# Mutating a minibinder against a bacterial phage-related protein

Target, a phage-related protein from bacteria: MTNQRKLLYWEGSSKKDFKDFPIGVQKDMGVALFVVQLGGMPNSAKPWKGLGPGVYELVEDHRGDAFRAVYSVRIGDAVHVLHAFQKKSKSGIATPQPDVDLIEKRLKSVLARYGAGGRT

Starting binder, 66 residues: MSKEQKKIIKFLKKQFSPKYFNEALKIVEKRGNEEAFNEFIKQMLDMLEFIEGLTAKEAYKKIESL

Structure prediction before any mutation:
Amino acid sequence: MTNQRKLLYWEGSSKKDFKDFPIGVQKDMGVALFVVQLGGMPNSAKPWKGLGPGVYELVEDHRGDAFRAVYSVRIGDAVHVLHAFQKKSKSGIATPQPDVDLIEKRLKSVLARYGAGGRT
Amino acid sequence: MSKEQKKIIKFLKKQFSPKYFNEALKIVEKRGNEEAFNEFIKQMLDMLEFIEGLTAKEAYKKIESL
């Protein structure tokens, strides 16, 4: 009868970083994350390569700046927002390495908390 | 979907761009039960409060004035 949605978790400072986005970006990404919670795939979500299955990014353009939210659905009943950040429009540079490293670090932290069990 | 839920969703459609809102609403409509619509409404109102500071009380007041 009921269809339970996935729970949404924000890793580290990702919620604070998300709140710094323009209001329209927050609204679009917020609803997109809710689609993910319902088990859907937002049309603009792209796989985040290099970290295994279930890691995606949302990208929203706003006035020439790209805003990104990287999330994981690898834990079946959860959506973990790993990092929210802006890529400035005048940068020709790929995702800055500190952002890449932070995403990997936070994913490892998530997986450690949901590891094989037997750890207490 | 109740008459009241329809009125609230009509208000919410004006608060969000259709890009993902319509996608989310289609999933909820496919589930089709009153609980799914109530949960959708609560989540959207909670989101407005988080993002814009619009409390549920304020949102319902605006809805009543429509």
């Amino acid at each position: 009868m009921t269809n339970q949605r996935k729970l949404l978790y924000w890793e580290g400072s990702s919620k604070k970083d998300f709140k710094d986005f323009p209001i329209g970006v927050q609204k679009d990404m917020g609803v997109a994350l809710f689609v993910v919670q319902l088990g859907g795939m937002p049309n603009s979500a792209k796989p985040w390569k290099g970290l295994g299955p279930g890691v995606y990014e949302l990208v929203e353009d706003h006035r020439g700046d790209a805003f990104r939210a990287v999330y994981s659905v690898r834990i079946g009943d959860a959506v973990h927002v790993l990092h929210a950040f802006q890529k400035k429009s005048k940068s020709g540079i790929a995702t800055p390495q500190p952002d890449v490293d932070l995403i990997e670090k936070r994913l490892k932290s998530v997986l450690a908390r949901y590891g094989a069990g037997g750890r207490t | 979907m109740s008459k009241e839920q329809k009125k609230i969703i009509k208000f919410l459609k004006k608060q969000f761009s259709p890009k993902y809102f319509n996608e989310a609403l289609k999933i909820v409509e496919k589930r089709g039960n009153e609980e799914a619509f109530n949960e959708f409404i609560k989540q959207m109102l909670d989101m407005l409060e988080f993002i814009e500071g619009l409390t549920a009380k304020e949102a319902y007041k605006k809805i009543e004035s429509l």

The site centers on a target helix whose G30, V31, F34, V35 and L38 form a nonpolar surface. Charged target residues, including R5, K19, K27 and D28, surround it. The binder meets this surface mainly with helices 2 and 3 and the loop after helix 1.

All structures and outcomes here are model predictions rather than experimental results. Each variant is compared with the parent sequence, meaning the best design so far.

## F50I + I51F

In the F50I + I51F variant, the binder's predicted hold on the target is about the same. On binder helix 3, F50 lies against target K15, F18 and K19, whereas I50 finds no steady partner. F51 keeps the packing of I51 against target I23, Q26 and K27 but loses the backbone hydrogen bond to K19. The contacts do not explain why these losses cost so little. The starting design remains the parent sequence.

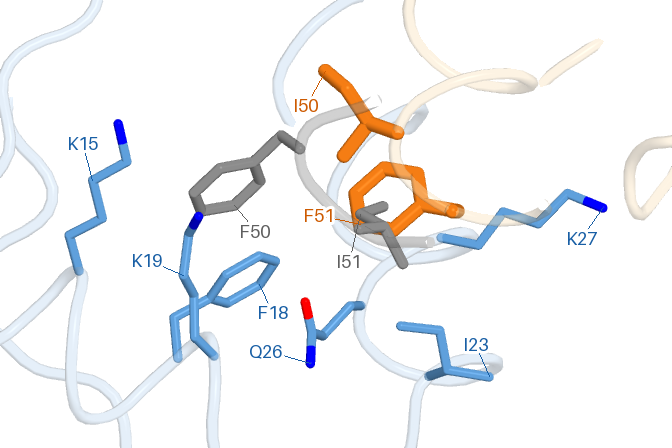
F50I and I51F beside target K15, F18, K19, I23, Q26 and K27, with old side chains gray, new ones orange and target residues blue. In every panel, a dashed line is a polar contact in that particular model; a bond that most other predictions lack is treated as absent in the text.

## K42S + Q43G + M47V + I51T

K42S + Q43G + M47V + I51T appears beneficial to predicted binding. All four mutations shrink side chains on helix 3. Glycine gives up the hydrogen bond from Q43 to target R5, but S42 forms its own, and binder D46 gains a salt bridge to the same arginine. V47 keeps target G30 while releasing V31, and T51 retains only target Q26 and K27.

A trimmer helix may sit better against the target, though no single mutation can take the credit. This variant becomes the parent sequence.

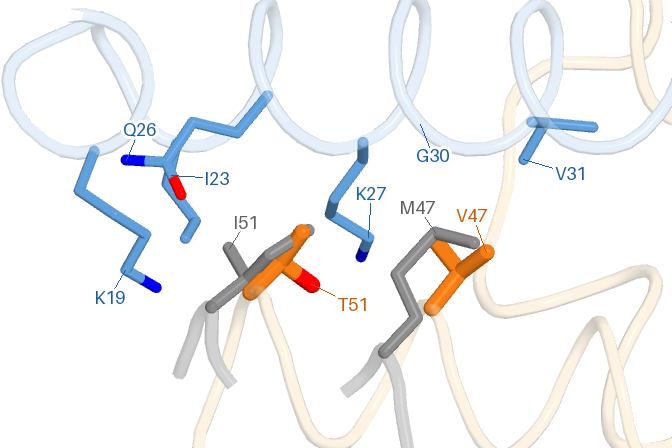
I51T and M47V with target K19, I23, Q26, K27, G30 and V31.

## Q15N + Y20K + L45F + T51I

Relative to the parent sequence, Q15N + Y20K + L45F + T51I reduces predicted binding. On helix 2, K20 forms a salt bridge with target E60 but lacks the tyrosine's packing against target A32 and P42. Binder K19 loses its own bridge to E60, so the charge pair merely moves. N15 keeps its backbone bond to target K27, F45 makes no steady contact, and I51 regains target K19 and I23. The cause is not isolated, and the parent sequence stays.

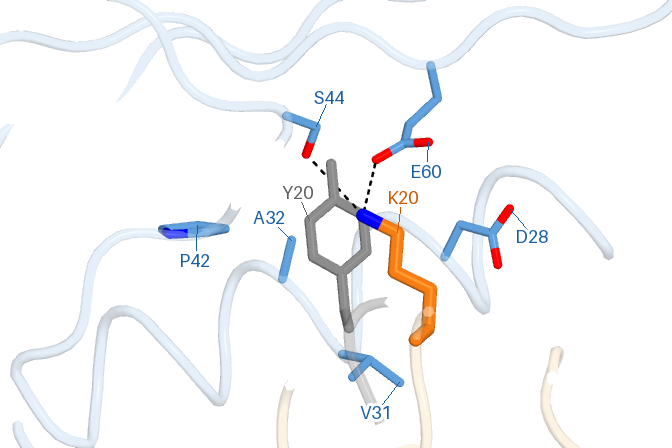
Y20K with target D28, V31, A32, P42, S44 and E60.

## Y20M + A24G + F40L + L48W

Y20M + A24G + F40L + L48W is strongly unfavorable for modelled binding. M20 cannot make the tyrosine's hydrogen bonds to target S44 and E60, and G24 lacks the methyl group that rests on target F34. On helix 3, L40 only grazes F34, W48 has no steady partner, and binder M44 loses target V31 and F34. Poorer coverage of the nonpolar surface is a plausible cause. None of the mutations is kept.

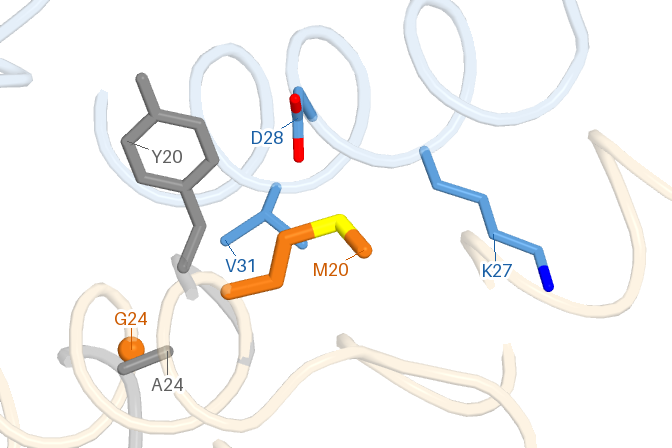
Y20M and A24G with target K27, D28 and V31, the old binder overlaid on the new pose.

## E23Q + D46P

E23Q + D46P probably impairs binding, and by a large predicted margin. On helix 2, Q23 preserves the glutamate's contacts with target P42 and N43 and adds a hydrogen bond to the backbone of M41. P46 removes a salt bridge to target R5 and places a residue with no backbone NH inside helix 3. Proline is thus the likelier culprit, though it is not tested alone. The parent sequence stands.

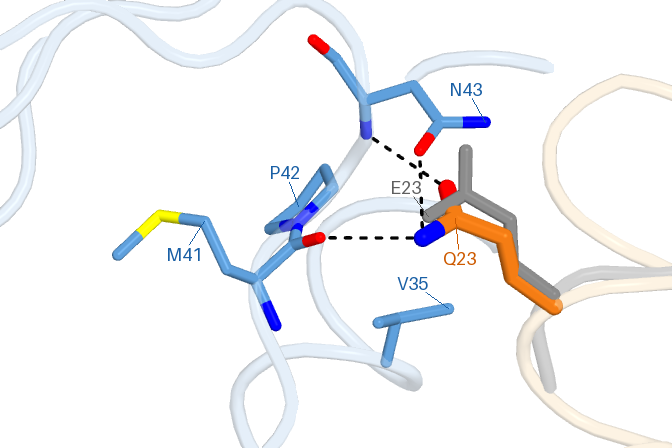
E23Q with target V35, M41, P42 and N43.

## V28G + E39I + L48F + T51I

In the V28G + E39I + L48F + T51I variant, the binder's computed hold on the target is much weaker. I39 trades a salt bridge with target R5 for packing against N3. G28 and F48 lose glancing contacts with target L38 and K27, respectively, and glycine may also loosen helix 2. I51 reaches more of the target than threonine does, including F18 and I23, without rescuing the combination. The variant is discarded.

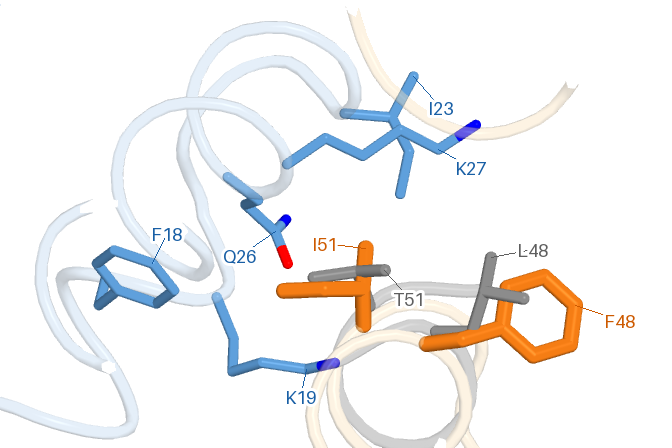
T51I and L48F with target F18, K19, I23, Q26 and K27.

## S17H + G43V

S17H + G43V appears highly detrimental to predicted binding. In the binder's loop, S17 donates a hydrogen bond to target D28, which histidine only brushes. V43 packs against target R5 and F34, where glycine hardly reaches, while binder Y20 loses target A32 and P42 and binder K19 loses E60. The added bulk may shift the binder on the site. Neither mutation is carried forward.

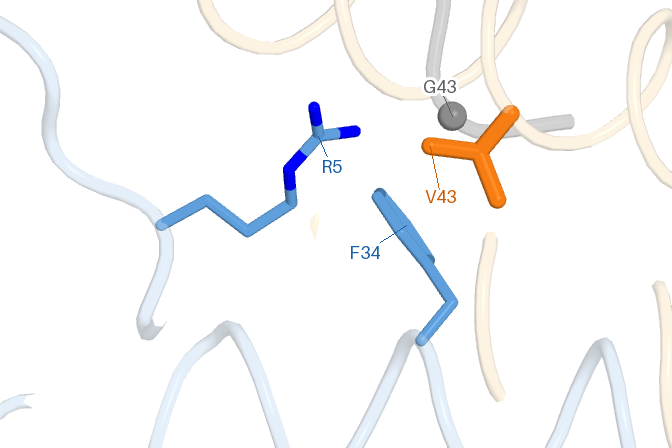
G43V with target R5 and F34.

## F16L + R31Y + L48I + F50V

What F16L + R31Y + L48I + F50V does to modelled binding is reduce it sharply. L16 keeps the loop's packing on target K27 and V31, and I48 loses only a faint contact. Y31 abandons the arginine's hydrogen bond to the backbone of target L38 and lies against T2 and N3. The short V50 no longer packs against target W10 or K19, and binder E23 loses target N43. Several losses may add up here. The parent sequence is retained.

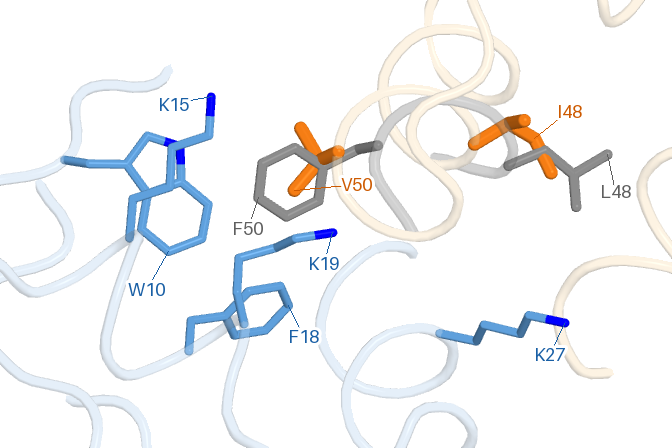
F50V and L48I with target W10, K15, F18, K19 and K27.

## Y20P + F50L

Y20P + F50L is favorable for predicted binding. P20 keeps target D28 and V31 but sheds the tyrosine's other contacts. It sits near the start of helix 2, where proline's rigid ring is generally well tolerated and may help set the backbone. L50 still packs against target W10, K15 and F18 and keeps the backbone bond to K19.

Elsewhere, binder F40 settles onto target F34, T51 gains a backbone bond to target K19, and I27 moves from target L38 to V35. A better overall fit may outweigh the lost contacts. Both mutations enter the parent sequence.

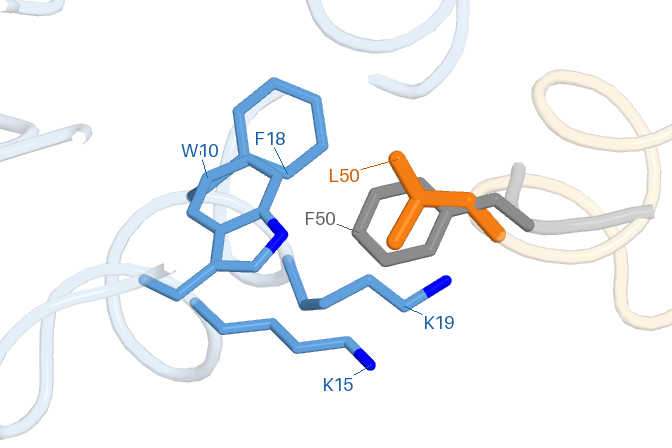
F50L with target W10, K15, F18 and K19.

## Q15I + P20M + E23L + E39P

Q15I + P20M + E23L + E39P is expected to impair binding severely. I15 keeps the backbone bond to target K27, and M20 adds packing on target A32. However, L23 cannot reproduce the glutamate's hydrogen bonds to target N43, and P39 loses the salt bridge to target R5 while possibly distorting helix 3. The extra nonpolar contact seems a poor exchange, and the parent sequence stays.

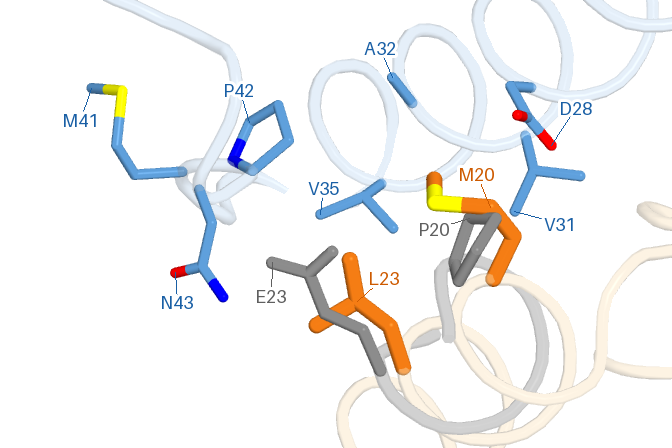
P20M and E23L with target D28, V31, A32, V35, M41, P42 and N43.

## E23T + E52V

In the E23T + E52V variant, the binder's predicted hold is essentially unchanged. T23 loses target P42, but it still makes a hydrogen bond to N43. On helix 3, V52 gives up the salt bridge to target K27 and only skims I23. This suggests that neither glutamate is indispensable. With no clear gain, the variant is not adopted.

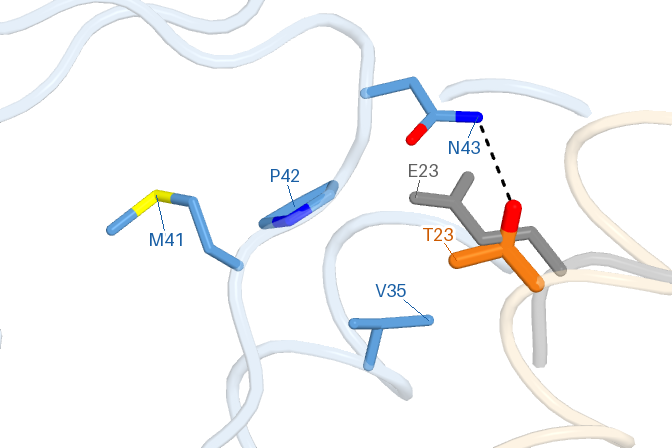
E23T with target V35, M41, P42 and N43.

## V47A + E52F

V47A + E52F appears very detrimental to computed binding. A47 still meets target G30, and F52 still lies on target I23 and K27, although without a salt bridge. The E52V variant loses that bridge at little cost, so charge alone is an unlikely explanation. The ring may be too bulky, or alanine too small to fill the space over G30; the contacts do not decide. The parent sequence stands.

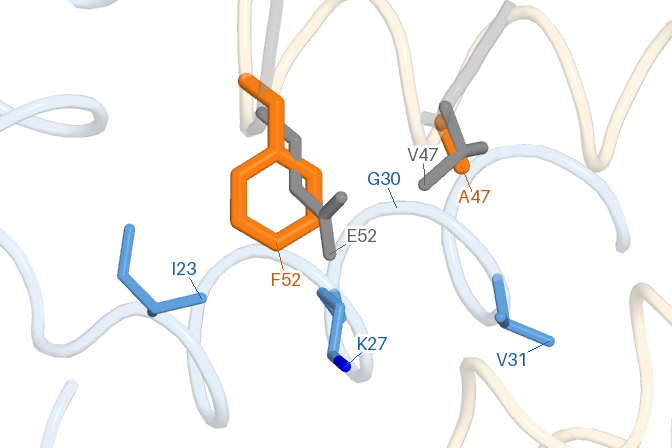
E52F and V47A with target I23, K27, G30 and V31.

## I27L + T51I

The predicted effect of I27L + T51I is to reduce binding relative to the parent sequence. Each new side chain gains a partner, target L38 for L27 and target I23 for I51. Meanwhile, binder A24, L50 and E52 lose their packing on target F34, W10 and I23, respectively. Local gains may therefore come at the expense of the surrounding fit. Neither mutation is kept.

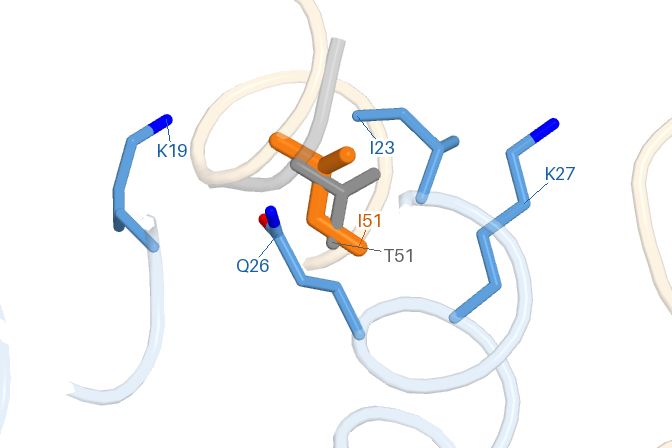
T51I with target K19, I23, Q26 and K27.

## E39A + S42E + T51V + S65K

E39A + S42E + T51V + S65K is roughly neutral for modelled binding. A39 loses its salt bridge to target R5, but E42 supplies one from the next helical turn, which may compensate. V51, close to threonine in size, keeps its contacts and adds target I23, suggesting that the hydroxyl is not essential. On helix 4, K65 makes no steady target contact. The parent sequence is unchanged.

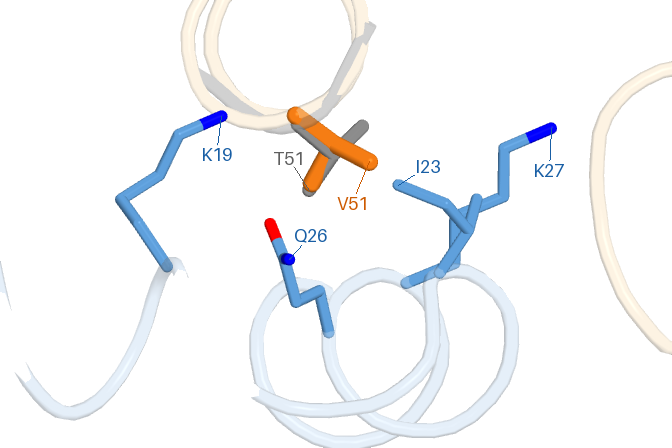
T51V with target K19, I23, Q26 and K27.

## F16L + E39I + D46T + E52T

F16L + E39I + D46T + E52T probably impairs binding, according to the prediction. L16 preserves the packing on target K27 and V31, while T52 loses the salt bridge to K27. I39 and T46 remove the salt bridges to target R5, and the hydrogen bond from binder S42 disappears too. No replacement acid is offered, so the unpaired arginine is a reasonable suspect. The variant is set aside.

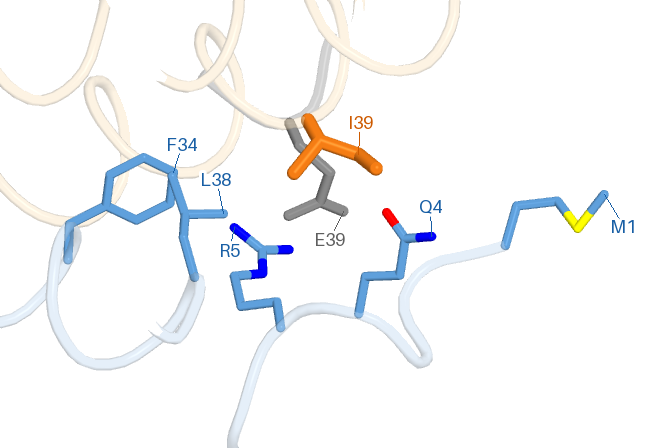
E39I with target M1, Q4, R5, F34 and L38.

## S17R + F40I + L50W + E52Y

In the S17R + F40I + L50W + E52Y variant, the binder's predicted hold is far weaker. R17 replaces a hydrogen bond to target D28 with a salt bridge, and I40 stays on target F34. The large W50 keeps target W10 but leaves K15 and F18 for L8 and G30. Y52 exchanges the salt bridge to target K27 for a hydrogen bond, and binder T51 loses its backbone bond to target K19. Crowding along helix 3 is a possible cause. The parent sequence is retained.

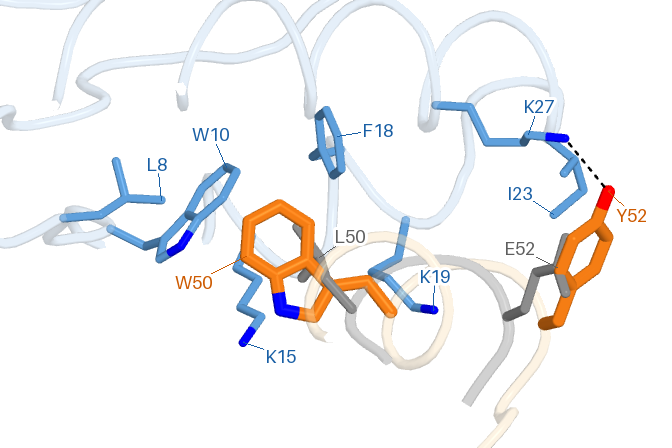
L50W and E52Y with target L8, W10, K15, F18, K19, I23 and K27.

## The final design and what the target wants

The best predicted design carries Y20P + K42S + Q43G + M47V + F50L + I51T: MSKEQKKIIKFLKKQFSPKPFNEALKIVEKRGNEEAFNEFISGMLDVLELTEGLTAKEAYKKIESL

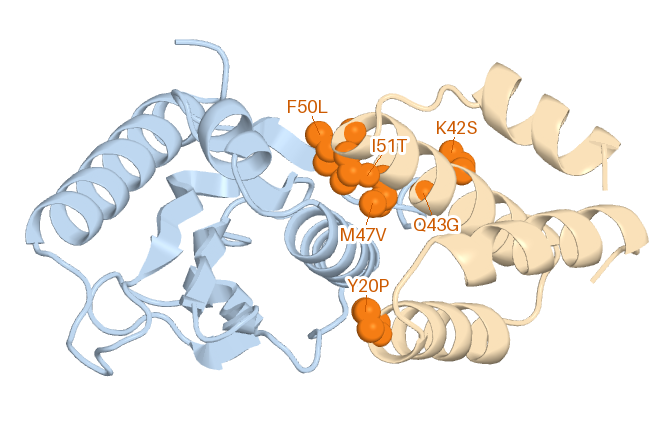
The whole final complex, with the target pale blue, the binder pale orange and side chains that differ from the start as orange spheres.

Because every variant combines mutations, preferences at single positions are inferences. The predictions favor nonpolar cover for target G30, V31, F34 and V35, supplied by binder F16, P20, A24, I27, F40, M44 and V47. They also favor modest bulk along helix 3: glycine at 43, leucine at 50 against target W10, K15 and F18, and threonine or valine at 51.

Around that surface, the predictions favor acidic partners for target R5, from binder position 46 together with 39 or 42. They also favor hydrogen bonds from S17 to target D28, from a polar residue at 23 to target N43, and from R31 to the backbone of target L38. The salt bridge from binder E52 to target K27 seems dispensable.

The binder changes to avoid are those found only in variants predicted to bind more weakly: proline at 39 or 46, glycine at 24 or 28, isoleucine restored at 51, tryptophan at 50, an aromatic residue at 52, and removal of the acids around target R5 without replacement.